# Side-chain changes in a nanobody directed at Defensin-like protein 69

A methionine on a helix of *Arabidopsis thaliana* Defensin-like protein 69 offered a flexible, nonpolar surface, against which the starting nanobody placed tryptophan, leucine and a methionine of its own. Each candidate below was made from the best design so far, the incumbent, and compared with it. The structures and binding effects, however plausible, were computed and not measured.

Target sequence: YDLFTGIGIDARTVPPTCYESCNATFQNPECNKMCVGLAYKDGSCIYPPPEVDGLPPKRPYFPRCCCNPIILSPPSP

Starting nanobody: QWQLVESGGGLVQAGGSLRLSCTASGFTLSTYNVGWYRQTAGNEREWVALIFTDGSAMYADSVKGRFTISRDNAKNTVYLQMNSLKPEDTAVYYCTAAKIDSRGRPLTYWGQGTPVTVSS

Computed backbone of the complex, before any changes:
Amino acid sequence: YDLFTGIGIDARTVPPTCYESCNATFQNPECNKMCVGLAYKDGSCIYPPPEVDGLPPKRPYFPRCCCNPIILSPPSP
Amino acid sequence: QWQLVESGGGLVQAGGSLRLSCTASGFTLSTYNVGWYRQTAGNEREWVALIFTDGSAMYADSVKGRFTISRDNAKNTVYLQMNSLKPEDTAVYYCTAAKIDSRGRPLTYWGQGTPVTVSS
Repeated sequence: YDLFTGIGIDARTVPPTCYESCNATFQNPECNKMCVGLAYKDGSCIYPPPEVDGLPPKRPYFPRCCCNPIILSPPSP
Repeated sequence: QWQLVESGGGLVQAGGSLRLSCTASGFTLSTYNVGWYRQTAGNEREWVALIFTDGSAMYADSVKGRFTISRDNAKNTVYLQMNSLKPEDTAVYYCTAAKIDSRGRPLTYWGQGTPVTVSS
């Protein structure tokens, strides 16, 4: 039905799962190691997205370690 | 059937110690990384510790120096030794076994949880 518009890379997206606050001893390398160890694709320290447009983001002293899940494509028909 | 079973939870006074166990049935745990999480009522699940297949470990900052994760592959079991317990360690503790298989698919197993209560 909708044949197509883009190209593409697989269009499925899943929100990252965020766990640990990042700090001086837990940054991108440590976050990625934890996430991959738990069978996620990868992970990084990010600030959560703002919940409301038009408001400034909160003071971002400690970004959080967020893990990106592995997304498997369904079989094609 | 494939499952993980946690045990060793209970009631303990602050400053005390407990050892949690996570034992696999139906699969070999030595090829999995094993993690512990905990959850209090009304809150999100918090990561606690992770032990890799090579025996190296990572810990959340809130438990570093007090908790030790270890594995005994001969018993198909991972342990979480919890020392210097505080009331804020009160939670249901879950273990999980995780790896990515040769086809790139995540394989995860979860236990049903073991409750830990630390009284003041």

Residues are numbered sequentially along each chain, without an antibody numbering scheme, and every change was made in the binder.

## Candidate 1

Introducing Phe52Trp and Met58Asn gave a large decline in predicted binding. Both original CDR2 residues had rested on target Lys33, and binder Met58 also reached target Phe26, Glu30 and Met34. The candidate could not be placed reliably. Added ring bulk, lost nonpolar surface or both may have been responsible.

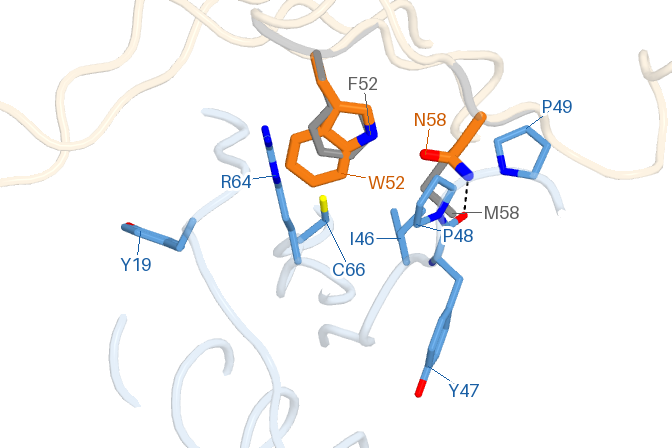
Phe52Trp and Met58Asn with target Tyr19, Tyr47 and Arg64, the old binder overlaid on the new pose (old side chains gray, new orange, target residues blue). Dashes in these pictures mark polar contacts in a single prediction; the discussion ignores those that don't recur across predictions.

## Candidate 2

The CDR3 changes Ile100Arg and Arg103Leu left modelled binding about as it was, and neither was kept. Like the isoleucine, Arg100 lay against target Ile70, but it exchanged packing on Ala39 for hydrogen bonds to the backbone of target Tyr40 and Lys41, apparently without net benefit. Position 103 made no lasting contact in either form.

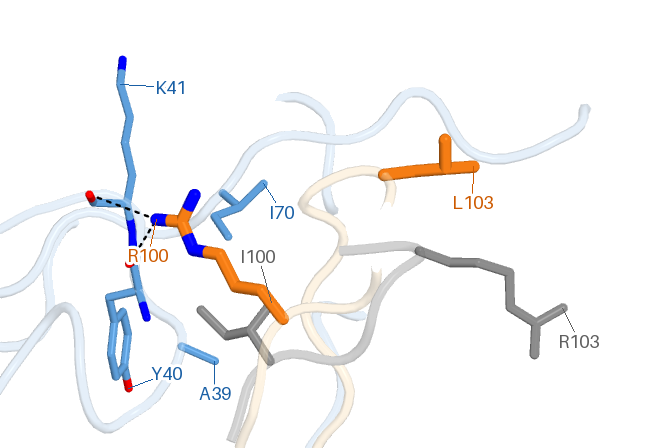
Ile100Arg and Arg103Leu with target Ala39, Tyr40, Lys41 and Ile70.

## Candidate 3

Given Phe52Glu, Ala98Trp and Thr108Met, predicted binding dropped steeply. The original residues had, respectively, met target Lys33, packed against Leu38 and grazed Ala39. No dependable complex emerged. Tryptophan may have overfilled the space that alanine occupied, although its effect could not be separated from the others.

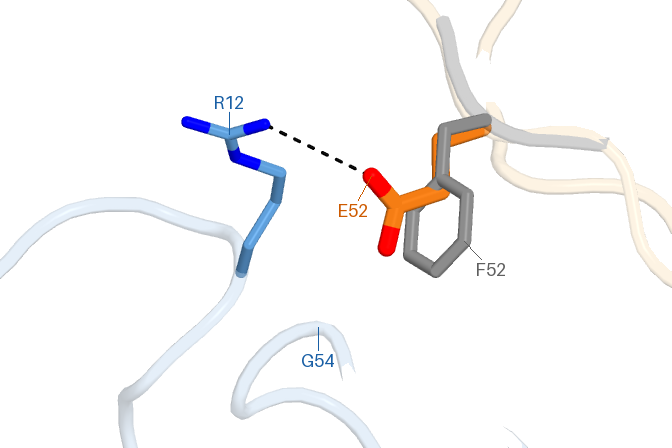
Phe52Glu with target Arg12 and Gly54, the old binder overlaid on the new pose.

## Candidate 4

Introducing Ser56Thr, Lys99Arg and Thr108Arg brought an improvement in predicted binding, and all three were carried forward. Where Thr108 had only brushed target Ala39, Arg108 hydrogen-bonded to the backbone of target Leu38 and Ala39 and lay against Tyr40. Arginine suits such a helix end, since its long side chain can donate hydrogen bonds to exposed carbonyls.

Position 56 still had no stable contact, and position 99 still grazed target Ala39, making Arg108 the likeliest contributor, though it was not tested alone. The binder also shifted: its Glu44 gained a salt bridge to target Arg64, while its Leu50 and Met58 lost some packing.

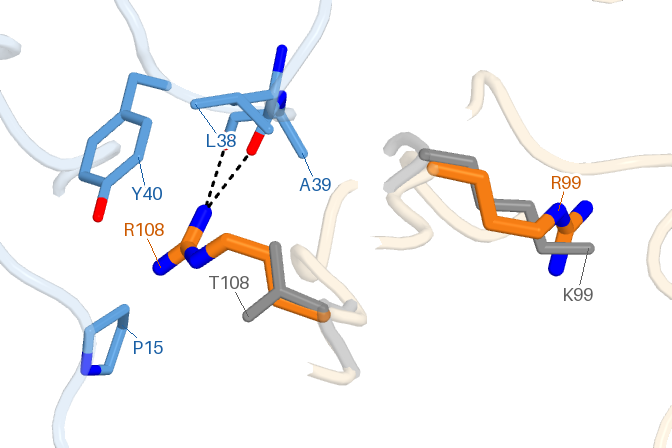
Thr108Arg and Lys99Arg with target Pro15, Leu38, Ala39 and Tyr40, the old binder overlaid on the new pose.

## Candidate 5

The loop changes Tyr32Phe, Arg99Leu and Arg105Asn weakened modelled binding and were discarded. Local contacts did not explain this: position 32 remained unengaged, 99 still skimmed target Ala39, and 105 still met target Leu72. Elsewhere, binder Arg108 gained contacts, but binder Glu44 lost its salt bridge.

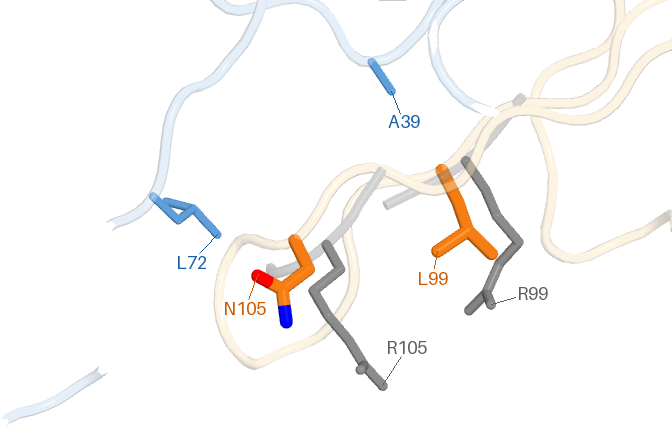
Arg105Asn and Arg99Leu with target Ala39 and Leu72.

## Candidate 6

With Asn33Thr, Arg108Leu and Tyr109Ala, computed binding fell sharply, and no reliable arrangement was found. Asn33 had hydrogen-bonded to the backbone of target Gly37, next to the backbone held by Arg108, whereas Tyr109 had no steady partner. Leucine's side chain cannot donate hydrogen bonds and threonine has less reach than asparagine, so both attachments may have failed.

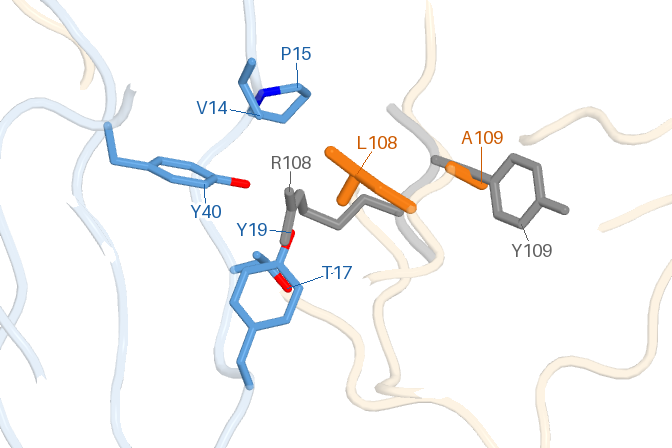
Arg108Leu and Tyr109Ala with target Pro15, Tyr19 and Tyr40, the old binder overlaid on the new pose.

## Candidate 7

Introducing Thr56Ser and Leu107Ile yielded better predicted binding and a new incumbent. Neither position engaged the target consistently before or after, leaving the gain unexplained. The salt bridge from binder Glu44 to target Arg64 disappeared, which suggested that it was dispensable.

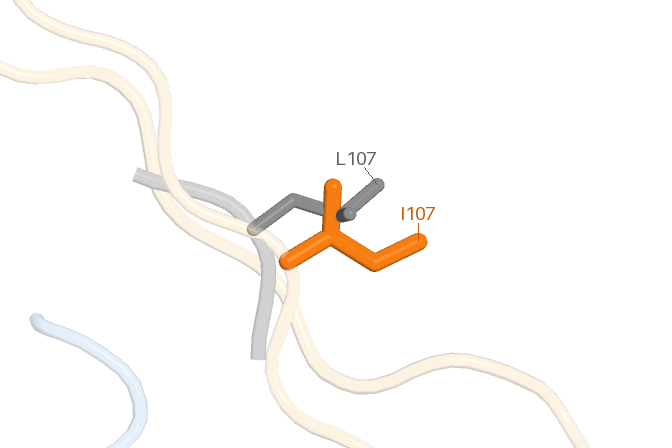
Leu107Ile, with no target residue near enough to draw.

## Candidate 8

The conservative changes Thr28Ser, Tyr32Phe and Ser56Thr left expected binding essentially level, so the incumbent stayed. None of these positions held a lasting contact. The binder's N-terminal Gln1 and Trp2 picked up contacts around target Gly6 and Ile7, without evident advantage.

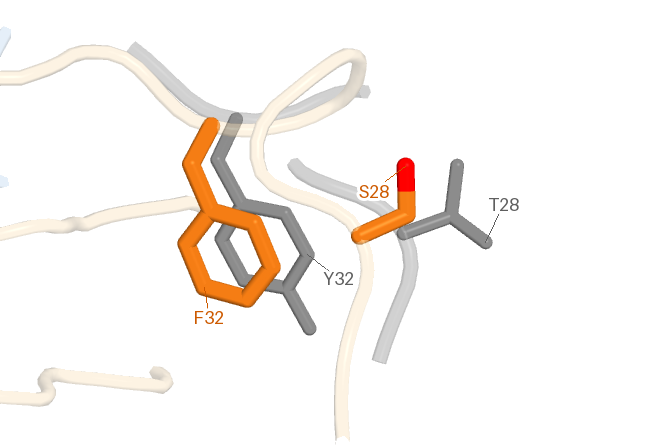
Thr28Ser and Tyr32Phe, with no target residue in drawing range.

## Candidate 9

Given Thr31Ile, Ser56Thr and Ile107Thr, predicted binding rose, and this candidate became the incumbent. The old and new side chains alike lacked stable target contacts. An indirect effect on loop shape was possible, but the interface offered no explanation.

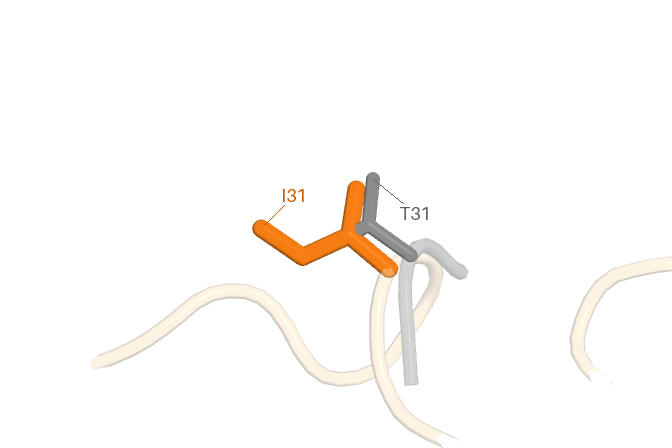
Thr31Ile, with no target residue close enough to show.

## Candidate 10

Introducing Thr28Ser, Thr56Ser and Thr107Ile produced a decline in modelled binding, and the incumbent was retained. Again, the changed positions had no steady partners. Binder Arg45 and Trp47 lost main-chain hydrogen bonds to target Glu20 and Ser21, perhaps outweighing gains such as a bond from binder Gln39 to target Arg12.

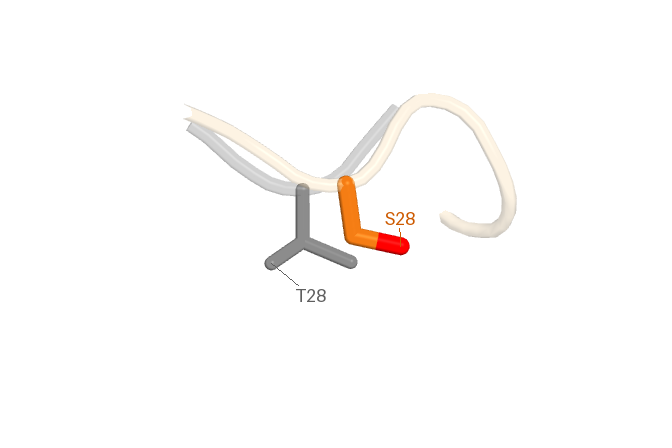
Thr28Ser, with no target residue near enough to draw.

## Candidate 11

The changes Leu50Gln, Ala98Val and Arg108Phe greatly weakened predicted binding, leaving no trustworthy model of the complex. Leu50 and Ala98 had fitted against target Gly37 and Leu38, where added polarity or branching may have been unwelcome. Phenylalanine could in principle pack against target Tyr40, but could not reproduce arginine's hydrogen bonds.

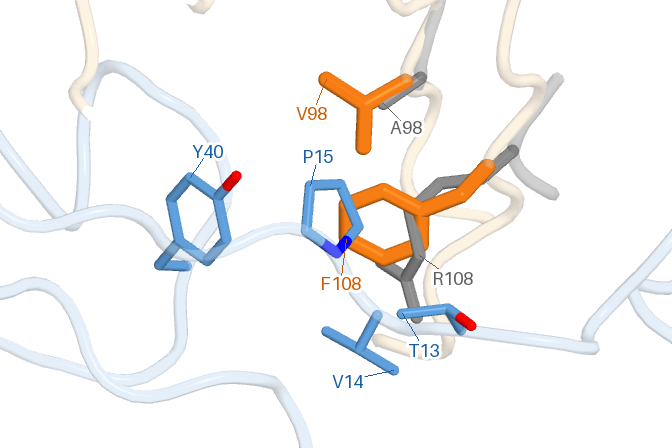
Arg108Phe and Ala98Val with target Val14, Pro15 and Tyr40, the old binder overlaid on the new pose.

## Candidate 12

With Met58Glu, Ala98Leu and Arg108Ile, computed binding dropped far below the incumbent's, and the binder's placement became uncertain. Glutamate put a charge where methionine had covered target Lys33 and Met34. Leucine added bulk where alanine had met target Leu38, and isoleucine removed arginine's hydrogen-bond donors. Any of these could have contributed.

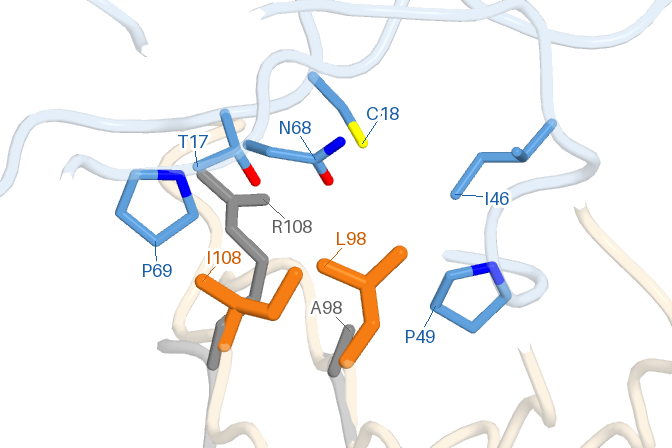
Ala98Leu and Arg108Ile with target Thr17, Ile46 and Pro69, the old binder overlaid on the new pose.

## Candidate 13

Introducing Arg99Lys, Thr107Leu and Arg108Thr led to a large loss of predicted binding. Contacts at positions 99 and 107 were unaltered, but Thr108 only skimmed target Gly6 and Ala39, presumably being too short to replace arginine. The binder shifted, and its Tyr37 left target Pro15 and Pro16 while gaining Leu38.

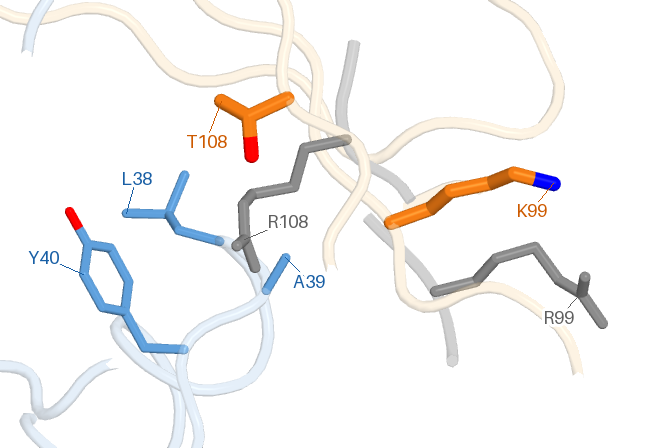
Arg108Thr and Arg99Lys with target Leu38, Ala39 and Tyr40.

## Candidate 14

The loop changes Ile31Gly and Arg108His severely weakened modelled binding. His108 rested on target Val14 and Ala39 without arginine's backbone bonds, suggesting that a shorter donor was insufficient. The binder moved, again withdrawing its Tyr37 from target Pro15 and Pro16. Position 31 remained unengaged, although glycine might have loosened CDR1.

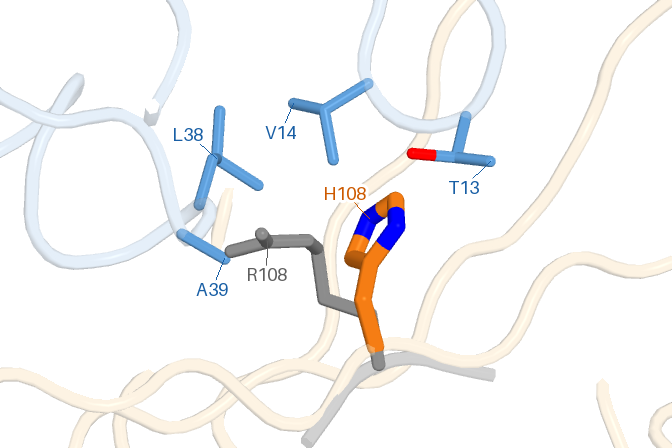
Arg108His with target Thr13, Val14, Leu38 and Ala39, the old binder overlaid on the new pose.

## Candidate 15

Given Ile31Gly, Arg99Tyr and Arg108Thr, expected binding fell heavily, and no convincing complex was obtained. Of the replaced residues, only Arg108 had made substantial target contact. Losing its hydrogen bonds was the simplest explanation, though effects of glycine or tyrosine on the loops could not be excluded.

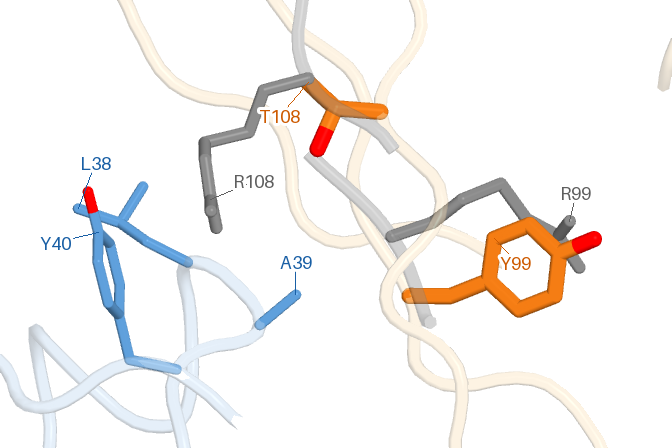
Arg108Thr and Arg99Tyr with target Leu38, Ala39 and Tyr40.

## Candidate 16

Introducing Leu50Val, Ala98Thr and Arg108Met gave a steep decline in predicted binding, with no reliable placement. Methionine has much of arginine's length but neither its charge nor its donors. The shorter valine and branched threonine may also have disturbed the fit against target Gly37 and Leu38.

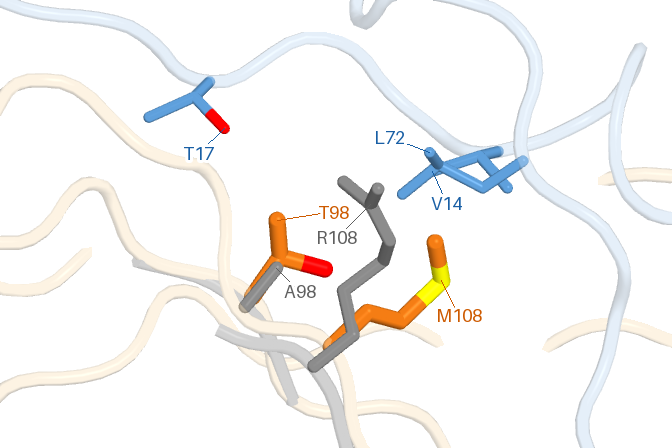
Arg108Met and Ala98Thr with target Val14, Thr17 and Leu72, the old binder overlaid on the new pose.

## The resulting design and the target's preferences

Candidate 9 was the best overall, differing from the start by Thr31Ile, Ser56Thr, Lys99Arg, Leu107Thr and Thr108Arg. Its predicted binding was far better than the starting design's, and its interface was modelled with moderate confidence.

Final nanobody: QWQLVESGGGLVQAGGSLRLSCTASGFTLSIYNVGWYRQTAGNEREWVALIFTDGTAMYADSVKGRFTISRDNAKNTVYLQMNSLKPEDTAVYYCTAARIDSRGRPTRYWGQGTPVTVSS

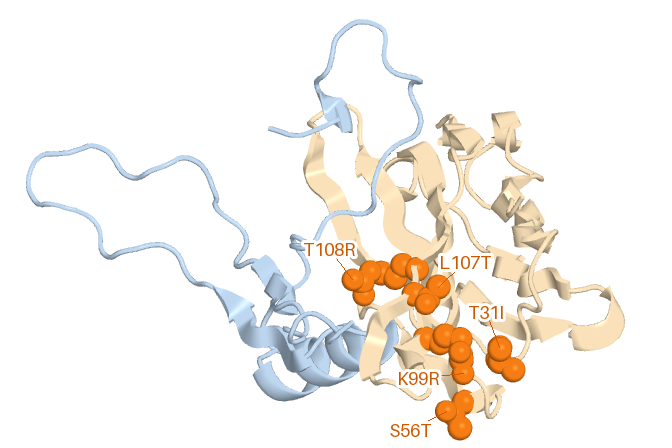
The whole final complex, with the target pale blue, the binder pale orange and side chains differing from the start as orange spheres.

The predictions favored hydrogen-bond donors directed at the target backbone from Gly37 to Ala39, supplied by binder Asn33 and Arg108. Every candidate that replaced Arg108 fared far worse, although each also carried other changes. Along the helix, they favored retaining nonpolar binder residues: a small Ala98 against target Leu38, Leu50 against Gly37, Phe52 against Lys33, and Met58 across Lys33 and Met34.

The binder's framework aromatics Tyr37, Trp47 and Trp110, never varied, covered a surface including target Pro15, Tyr19 and Phe26. Binder Ile100 and Arg105 reached target Ile70 and Leu72, with arginine apparently tolerated at position 100. The changes to avoid, as far as combined changes could show, were added bulk at binder position 98, polar residues at 50, 52 or 58, and side chains at 108 lacking arginine's combination of reach and hydrogen-bond donors.